# Mutations in a minibinder against a Flavobacterium YceI-like protein

An isoleucine on a target helix, ringed by aromatic and aliphatic binder side chains, is the most distinctive residue of this site, which also spans neighboring strands and loops. The target is a lipid/polyisoprenoid-binding YceI-like domain-containing protein from Flavobacterium, and the binder is a 64-residue protein with four helices.

Target sequence: MSRRTELASAVATIKAKRNGAVPRVGQVELTDKTLYLNVAIKGQGGTVGIVDVNTKREVGVTNFDGNKLNAGRDYIIDSIRILRGSNASANLRNEVWDATHINSNKLFDAAFLNAELRIKQDGNVLTDMPITDLTGDTTNFFRNLSTSPLIRSNMEFEIEIEYPKGVAVATTAEVNVRFEFRVHQAKR

Starting binder sequence: SPDEDFYIELLAAAHRAEKQDYAYGLRQFRAILKKRGYSDEEIEKIARAAKRAGFRRFVELAFQ

The predicted pose of the binder on its target:
């Protein structure tokens, strides 16, 4: 029983379920990135997309640029967290972000806290998580995703918040949140 | 293609296991195989071989 035999058997196990050649093996370059998206959610209700074709990269607001990745660049999502805006700024670039931990979910707007985050592409749900899975936990700096969903290049994707039926985020002051996604960019 | 997606997913997990956080990367590597329908026995055979050969090297060999 040799290492060569074990390696060959394991390789064959992978190859047995493949349906064809994989182009560009050995040509993929991985880069660590954190994508972020600061969102004013005052008055939101129903199902709301938080990124679209008009989303423009702006330092201090978001490093998303539209809702379609450039050709040749896929993103693998490793982990997600949500931060609360602590000073209700009218300008997202001036907001102060509270890394919610022990001081808890109580500080988030109740409609948002009871919402769900959904990432979709090409009719497939890639991530489907209650907001509370991504907030208030002193031991969870980022929520790790076990299967690491893939966003494919050159195809529109959606990031949505689905609010509970009949509820909306308060309108009495600004309510701001920040989404952070740790990803690997796979560049070909 | 679904095979290219599989390659990229495993490659990212391999990178994490080798360069960043071994336990987390290995957990991702196993989970990706589970999602793709491999049995627990197959997954442990594959993971053992990948640990010994190097995770990235294993993924490159398996997808050539």
């Amino acid at each position: 029983m040799s290492r060569r035999t074990e390696l060959a058997s394991a390789v064959a196990t992978i190859k047995a379920k493949r349906n064809g050649a994989v182009p560009r093996v050995g040509q993929v370059e991985l880069t660590d990135k954190t994508l972020y998206l600061n969102v004013a959610i005052k008055g939101q209700g129903g199902t709301v997309g938080i990124v679209d074709v008009n989303t423009k990269r702006e330092v201090g607001v978001t490093n998303f640029d539209g809702n379609k990745l450039n050709a040749g660049r896929d993103y693998i999502i490793d982990s997600i967290r949500i931060l609360r805006g602590s000073n209700a700024s009218a300008n997202l670039r001036n907001e102060v972000w509270d890394a919610t931990h022990i001081n808890s979910n109580k500080l988030f707007d109740a409609a948002f806290l009871n919402a769900e985050l959904r990432i979709k592409q090409d009719g497939n749900v890639l991530t489907d998580m209650p907001i509370t899975d991504l907030t208030g936990d002193t031991t969870n700096f980022f929520r790790n995703l076990s299967t690491s969903p893939l966003i494919r290049s050159n195809m529109e994707f959606e990031i949505e918040i689905e609010y509970p039926k009949g509820v909306a985020v308060a309108t009495t002051a600004e309510v701001n949140v920040r989404f952070e996604f740790r990803v690997h960019q796979a560049k070909r | 293609s679904p095979d290219e997606d599989f390659y990229i997913e495993l490659l990212a997990a391999a990178h994490r296991a080798e360069k960043q956080d071994y336990a987390y990367g290995l957990r991702q590597f196993r989970a990706i195989l589970k999602k793709r329908g491999y049995s627990d026995e197959e997954i442990e055979k594959i993971a053992r071989a990948a640990k010994r050969a190097g995770f990235r090297r294993f993924v490159e060999l398996a997808f050539q």

Every structure and binding effect here is computed, not measured. Each round mutates the parent sequence, meaning the best design so far, and is compared with it. Residues belong to the binder unless identified as the target's.

Round 1. Tyr24 to His with Lys35 to Arg is predicted to stabilize the complex. On helix 2, His24 exchanges the tyrosine's hydrogen bonds to the target backbone for one to the side chain of target Asp78. Arg35 bonds to the backbone of target Thr147, which the lysine only grazes. Either could explain the gain, and both enter the parent sequence.

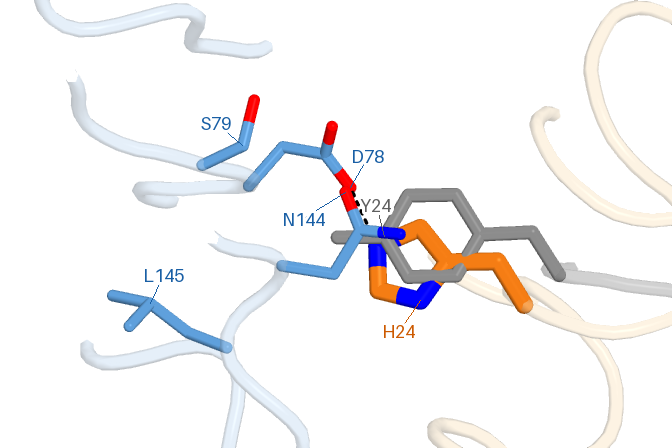
Tyr24 to His near target Asp78, Asn144 and Leu145, with the old side chain gray, the new one orange and target residues blue. The close-ups each come from a single predicted structure, whose polar contacts are dashed; some don't hold up in repeat predictions, and the text doesn't count them.

Round 2. With Ala12 to Leu and Ile46 to Val, predicted binding is much weaker. Leu12 on helix 1 meets target Ile76 and His184, as alanine does, while Val46 on helix 3 keeps target Thr13 and Ile14 and adds Ala10. His15 and His24 lose hydrogen bonds to target Asp32 and Asp78, perhaps because the bulkier leucine pries the surfaces apart. Neither mutation is kept.

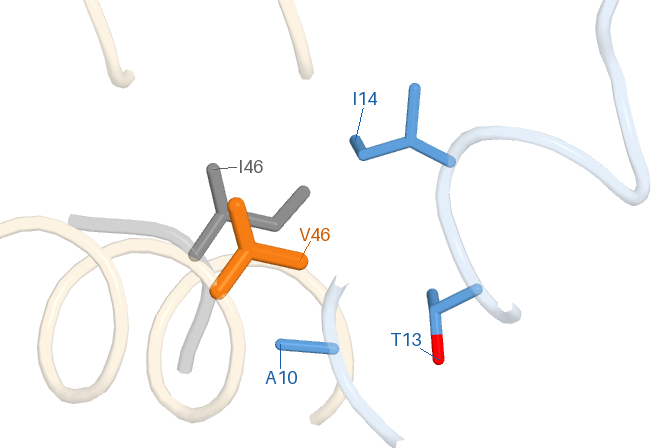
Ile46 to Val beside target Ala10, Thr13 and Ile14.

Round 3. His15 to Arg with Gln20 to Glu is predicted to be tolerated, without gain. On helix 1, Arg15 turns a hydrogen bond with target Asp32 into a salt bridge, but Glu20 replaces another bond to that residue with a negative charge near target Asp32 and Asp78. Attraction and repulsion may cancel. The parent sequence stands.

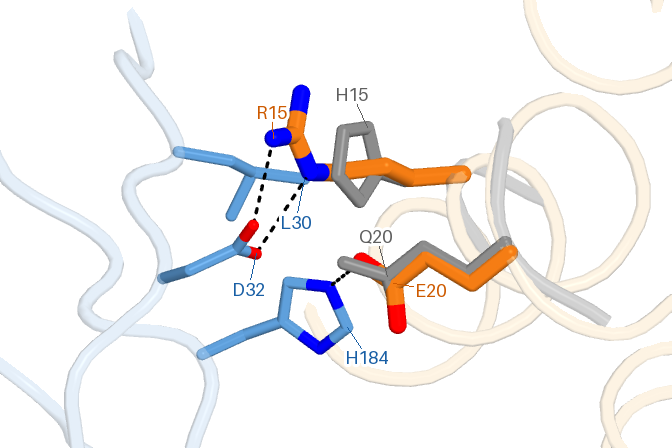
His15 to Arg and Gln20 to Glu near target Leu30, Asp32 and His184.

Round 4. Arg16 to Pro with Arg36 to Ala is predicted to be highly damaging. The salt bridge from Arg16 to target Asp78 disappears, and the binder shifts, leaving Pro16 against target Ser148. Proline lacks a backbone amide hydrogen and plausibly distorts helix 1, whereas Ala36 gives up only a glancing contact with target Lys17. Both are discarded.

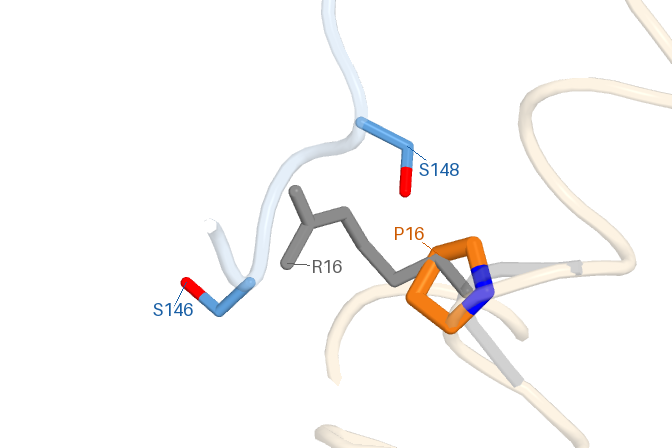
Arg16 to Pro near target Ser146 and Ser148, with the old binder superimposed on the new pose.

Round 5. Tyr7 to Arg with Arg52 to Asp is computed to be very unfavorable. Arg7 on helix 1 keeps a hydrogen bond to the backbone of target Gly26 but abandons the nonpolar patch of target Val22, Val25 and Val28. On helix 3, Asp52 replaces a salt bridge to target Glu6 with a pairing of like charges. Both probably hurt, and neither is retained.

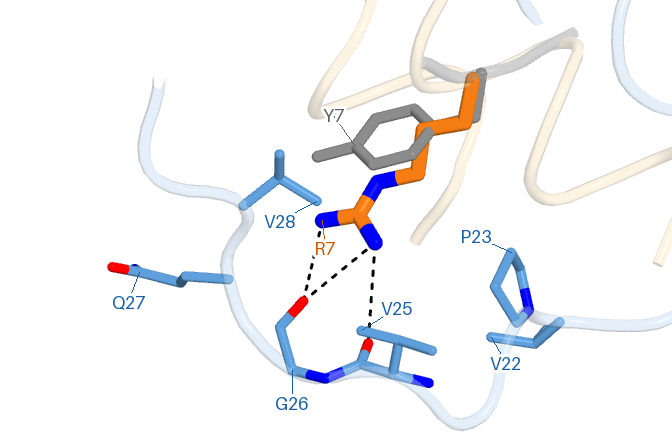
Tyr7 to Arg among target Val22, Val25, Gly26 and Val28.

Round 6. The variant with Glu9 to Gln and Lys45 to Leu is predicted to bind better. Gln9 on helix 1 hydrogen-bonds to the backbone of target Ser148, which glutamate hardly reaches; an amide can donate such a bond, unlike a carboxylate. Leu45 on helix 3 gives up hydrogen bonds to target Ser9 and Thr13 and rests against target Ser9 and Ala10, a surface that may suit a nonpolar side chain. The effects are not separated, and both mutations join the parent sequence.

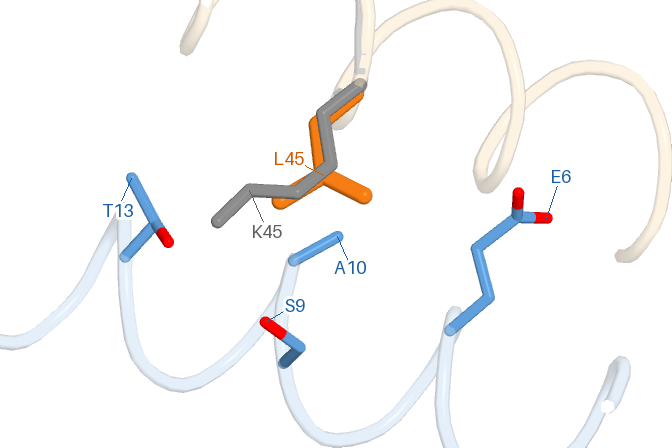
Lys45 to Leu beside target Glu6, Ser9, Ala10 and Thr13.

Round 7. Phe58 to Asn with Phe63 to Leu is predicted to destabilize the complex greatly. From helix 4, Phe58 covers target Leu7, Ala10, Val11 and Ile14, of which asparagine retains only Leu7. Position 63 leaves target Ile14 and Arg18 for Val22. Uncovering the hydrophobic face of the target helix is the likely cost, and both phenylalanines stay.

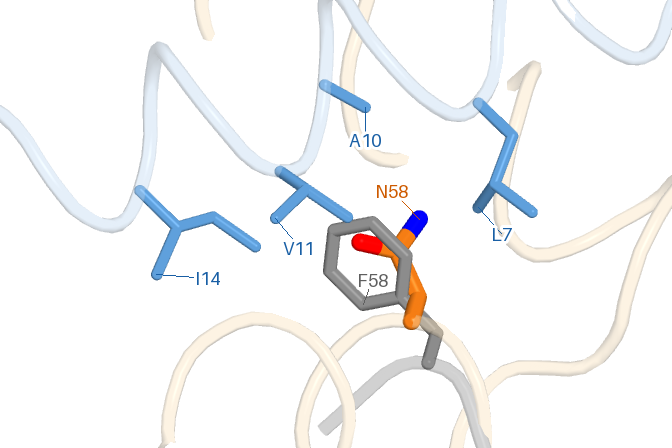
Phe58 to Asn facing target Leu7, Ala10, Val11 and Ile14.

Round 8. With His24 to Arg and Glu41 to Lys, predicted binding is weaker. Arg24 replaces the histidine's hydrogen bond to target Asp78 with a salt bridge and adds bonds to target Asn144 and nearby backbone. Position 41 on helix 3 has no lasting target contact in either form. The contacts do not readily explain the result, although Leu11 separates from target Leu30. The pair is dropped.

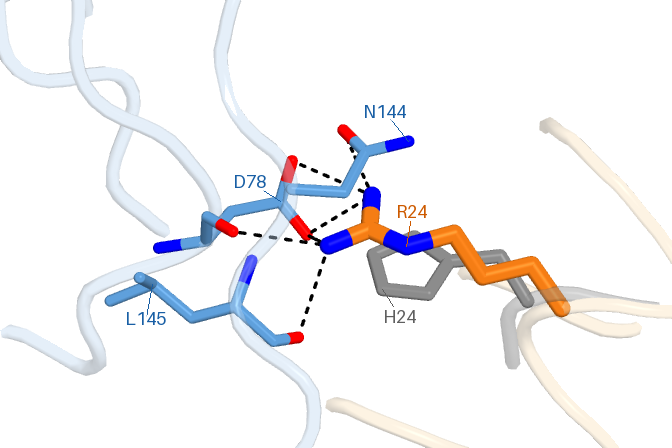
His24 to Arg near target Asp78, Asn144 and Leu145.

Round 9. Asp5 to Gln with Arg27 to Phe is computed to be unfavorable. Neutral Gln5 on helix 1 loses the salt bridge to target Arg152 and only brushes target Leu150. Phe27 on helix 2 settles against target Ser146, which arginine scarcely touches, while His24 loses its bond to target Asp78. The losses seem to outweigh the new packing, and the parent sequence is unchanged.

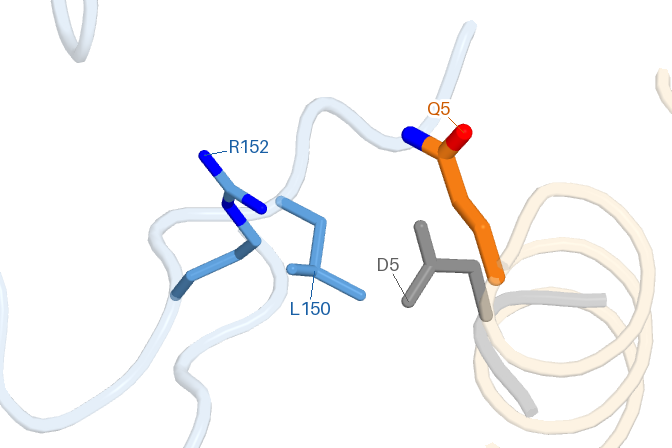
Asp5 to Gln beside target Leu150 and Arg152.

Round 10. Glu4 to Leu with Ala49 to Ser is computed to be roughly neutral. Leu4 on helix 1 loses a salt bridge to target Arg188 but still lies against it and reaches target Pro23. Ser49 on helix 3 loosens a contact with target Glu6. Nonpolar packing may compensate for the lost charge pair. Neither mutation is adopted.

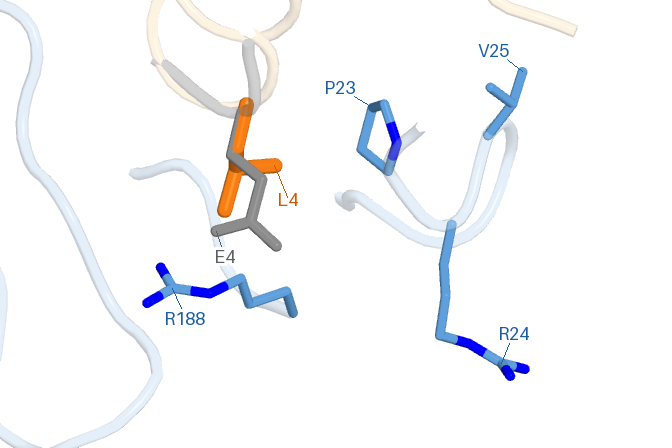
Glu4 to Leu near target Pro23, Val25 and Arg188.

Round 11. The variant with Asp5 to Tyr and Phe63 to Asp is predicted to bind far worse. Tyr5 offers target Arg152 a hydrogen bond in place of a salt bridge. Asp63 lets go of target Ile14 and Arg18, and the binder moves on the target. A short, charged side chain is probably a poor substitute for a ring beside isoleucine, though either mutation may contribute. Both are rejected.

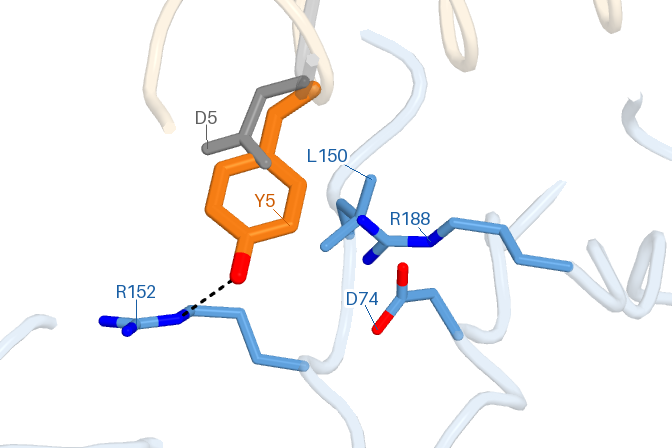
Asp5 to Tyr among target Asp74, Leu150, Arg152 and Arg188.

Round 12. Arg16 to Met with Arg35 to Lys leaves predicted binding about the same. Met16 lies along target Asp78 and His184 without the salt bridge, and Lys35 loses the bond to the backbone of target Thr147. Neither polar contact appears essential, which hints that His24 matters more in round 1. The parent sequence keeps both arginines.

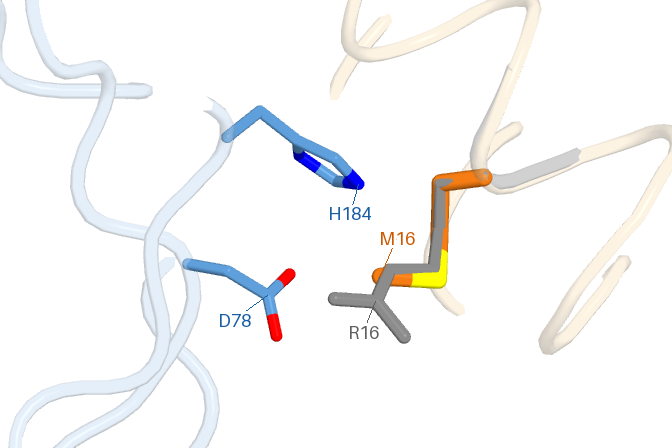
Arg16 to Met beside target Asp78 and His184.

Round 13. Tyr7 to Arg with Tyr38 to Phe is predicted to destabilize the complex. Arg7 gains a bond to the backbone of target Gly26 but again loses target Val28. In the loop after helix 2, Phe38 still rests on target Thr13, Ile14 and Lys17 but lacks the hydroxyl that bonds to the backbone of target Ile14. Either loss could be responsible, and both tyrosines remain.

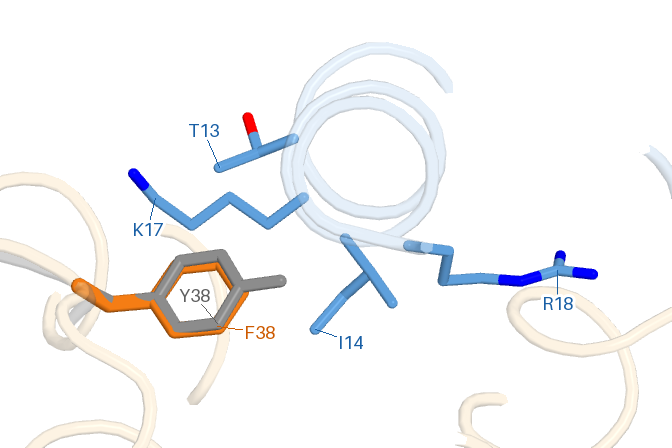
Tyr38 to Phe near target Thr13, Ile14 and Lys17.

Round 14. With Asp3 to Ser and Ala62 to Trp, predicted binding is much weaker. Ser3 on helix 1 trades a hydrogen bond to the backbone of target Asn19 for contact with target Pro23. Trp62 on helix 4 adds target Val11 and Val22 but loses the bond from its own backbone to target Arg18. Tyr38, Glu42 and Leu45 also lose contacts with the target helix, suggesting that the large ring acts as a wedge. Neither mutation is kept.

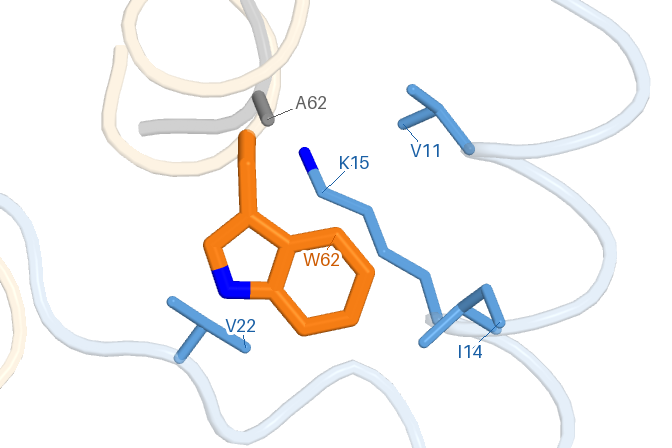
Ala62 to Trp among target Val11, Ile14, Lys15 and Val22.

Round 15. Arg16 to Gln with Arg35 to His is predicted to be tolerated, with little change. Gln16 reduces the salt bridge with target Asp78 to a hydrogen bond, and His35 falls out of contact with target Thr147. Position 16 again seems not to need a charge, supporting a backbone explanation for round 4. The parent sequence stands.

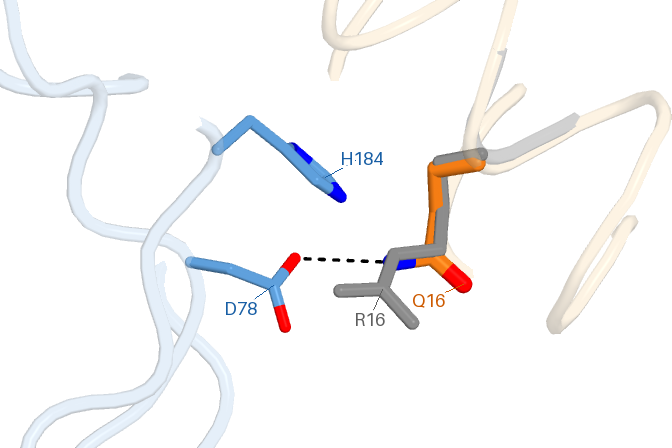
Arg16 to Gln beside target Asp78 and His184.

Round 16. Leu45 to Trp with Ile46 to Tyr is predicted to be damaging. On helix 3, Trp45 gains contact with target Thr13 as Tyr46 loses it. In the preceding loop, Gly37 and Tyr38 lose hydrogen bonds to target Lys17 and Ile14, perhaps because the larger rings hold the loop away. Both mutations are discarded.

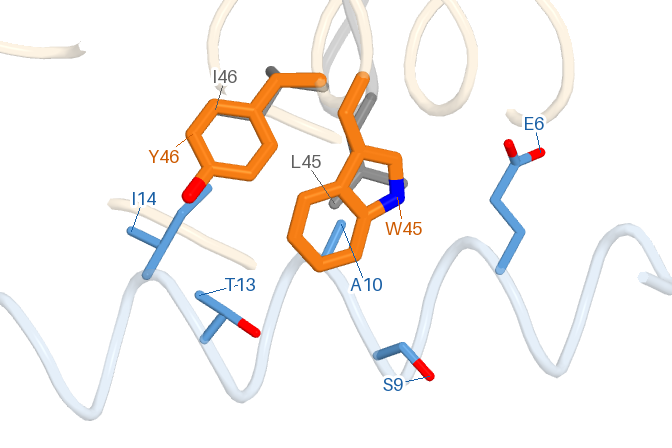
Leu45 to Trp and Ile46 to Tyr along target Ser9, Ala10, Thr13 and Ile14.

Round 17. Asp5 to Gln with Ala62 to Leu is computed to be highly unfavorable. Gln5 touches target Arg152 without a salt bridge. Leu62 gains target Val11 but loses its backbone bond to target Arg18, while Leu45 and Ala49 lose their packing against the target helix. The drop exceeds that in round 9, which shares Gln5, suggesting again that position 62 has little room. Neither is carried forward.

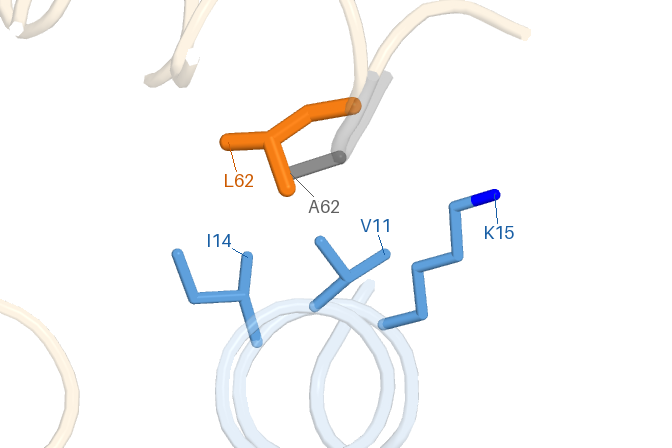
Ala62 to Leu near target Val11, Ile14 and Lys15.

The best design is the one from round 6, carrying Glu9 to Gln, Tyr24 to His, Lys35 to Arg and Lys45 to Leu. It is predicted to bind far better than the starting design, and its interface is modelled with confidence.

Final binder sequence: SPDEDFYIQLLAAAHRAEKQDYAHGLRQFRAILKRRGYSDEEIELIARAAKRAGFRRFVELAFQ

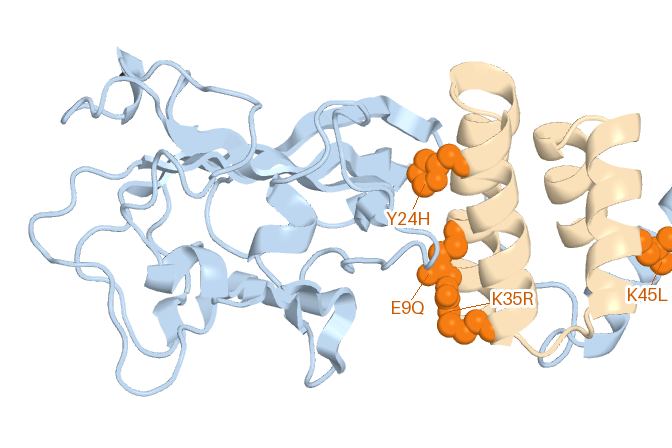
The final complex, with the target pale blue, the binder pale orange and side chains that differ from the start as orange spheres.

The predictions favor a binder that covers the target helix around its Ile14 with closely fitted hydrophobic groups: aromatic rings at 58 and 63, tyrosine at 38, medium aliphatic side chains at 45 and 46, and a small alanine at 62. Along helix 1, they favor Tyr7 against the target's valines, Leu11 against target Leu30 and alanine at 12. The preferred polar partners are Asp5 for target Arg152, Arg52 for target Glu6, His24 for target Asp78 and Gln9 for the backbone of target Ser148. Positions 4, 16 and 35 appear able to do without their charges.

Because the mutations come in pairs, these assignments are inferences. The predictions disfavor added bulk at 12 and 62, large rings at 45 and 46 together, loss of the helix 4 phenylalanines, arginine at 7, proline at 16, an uncharged residue at 5 and an acid facing target Glu6.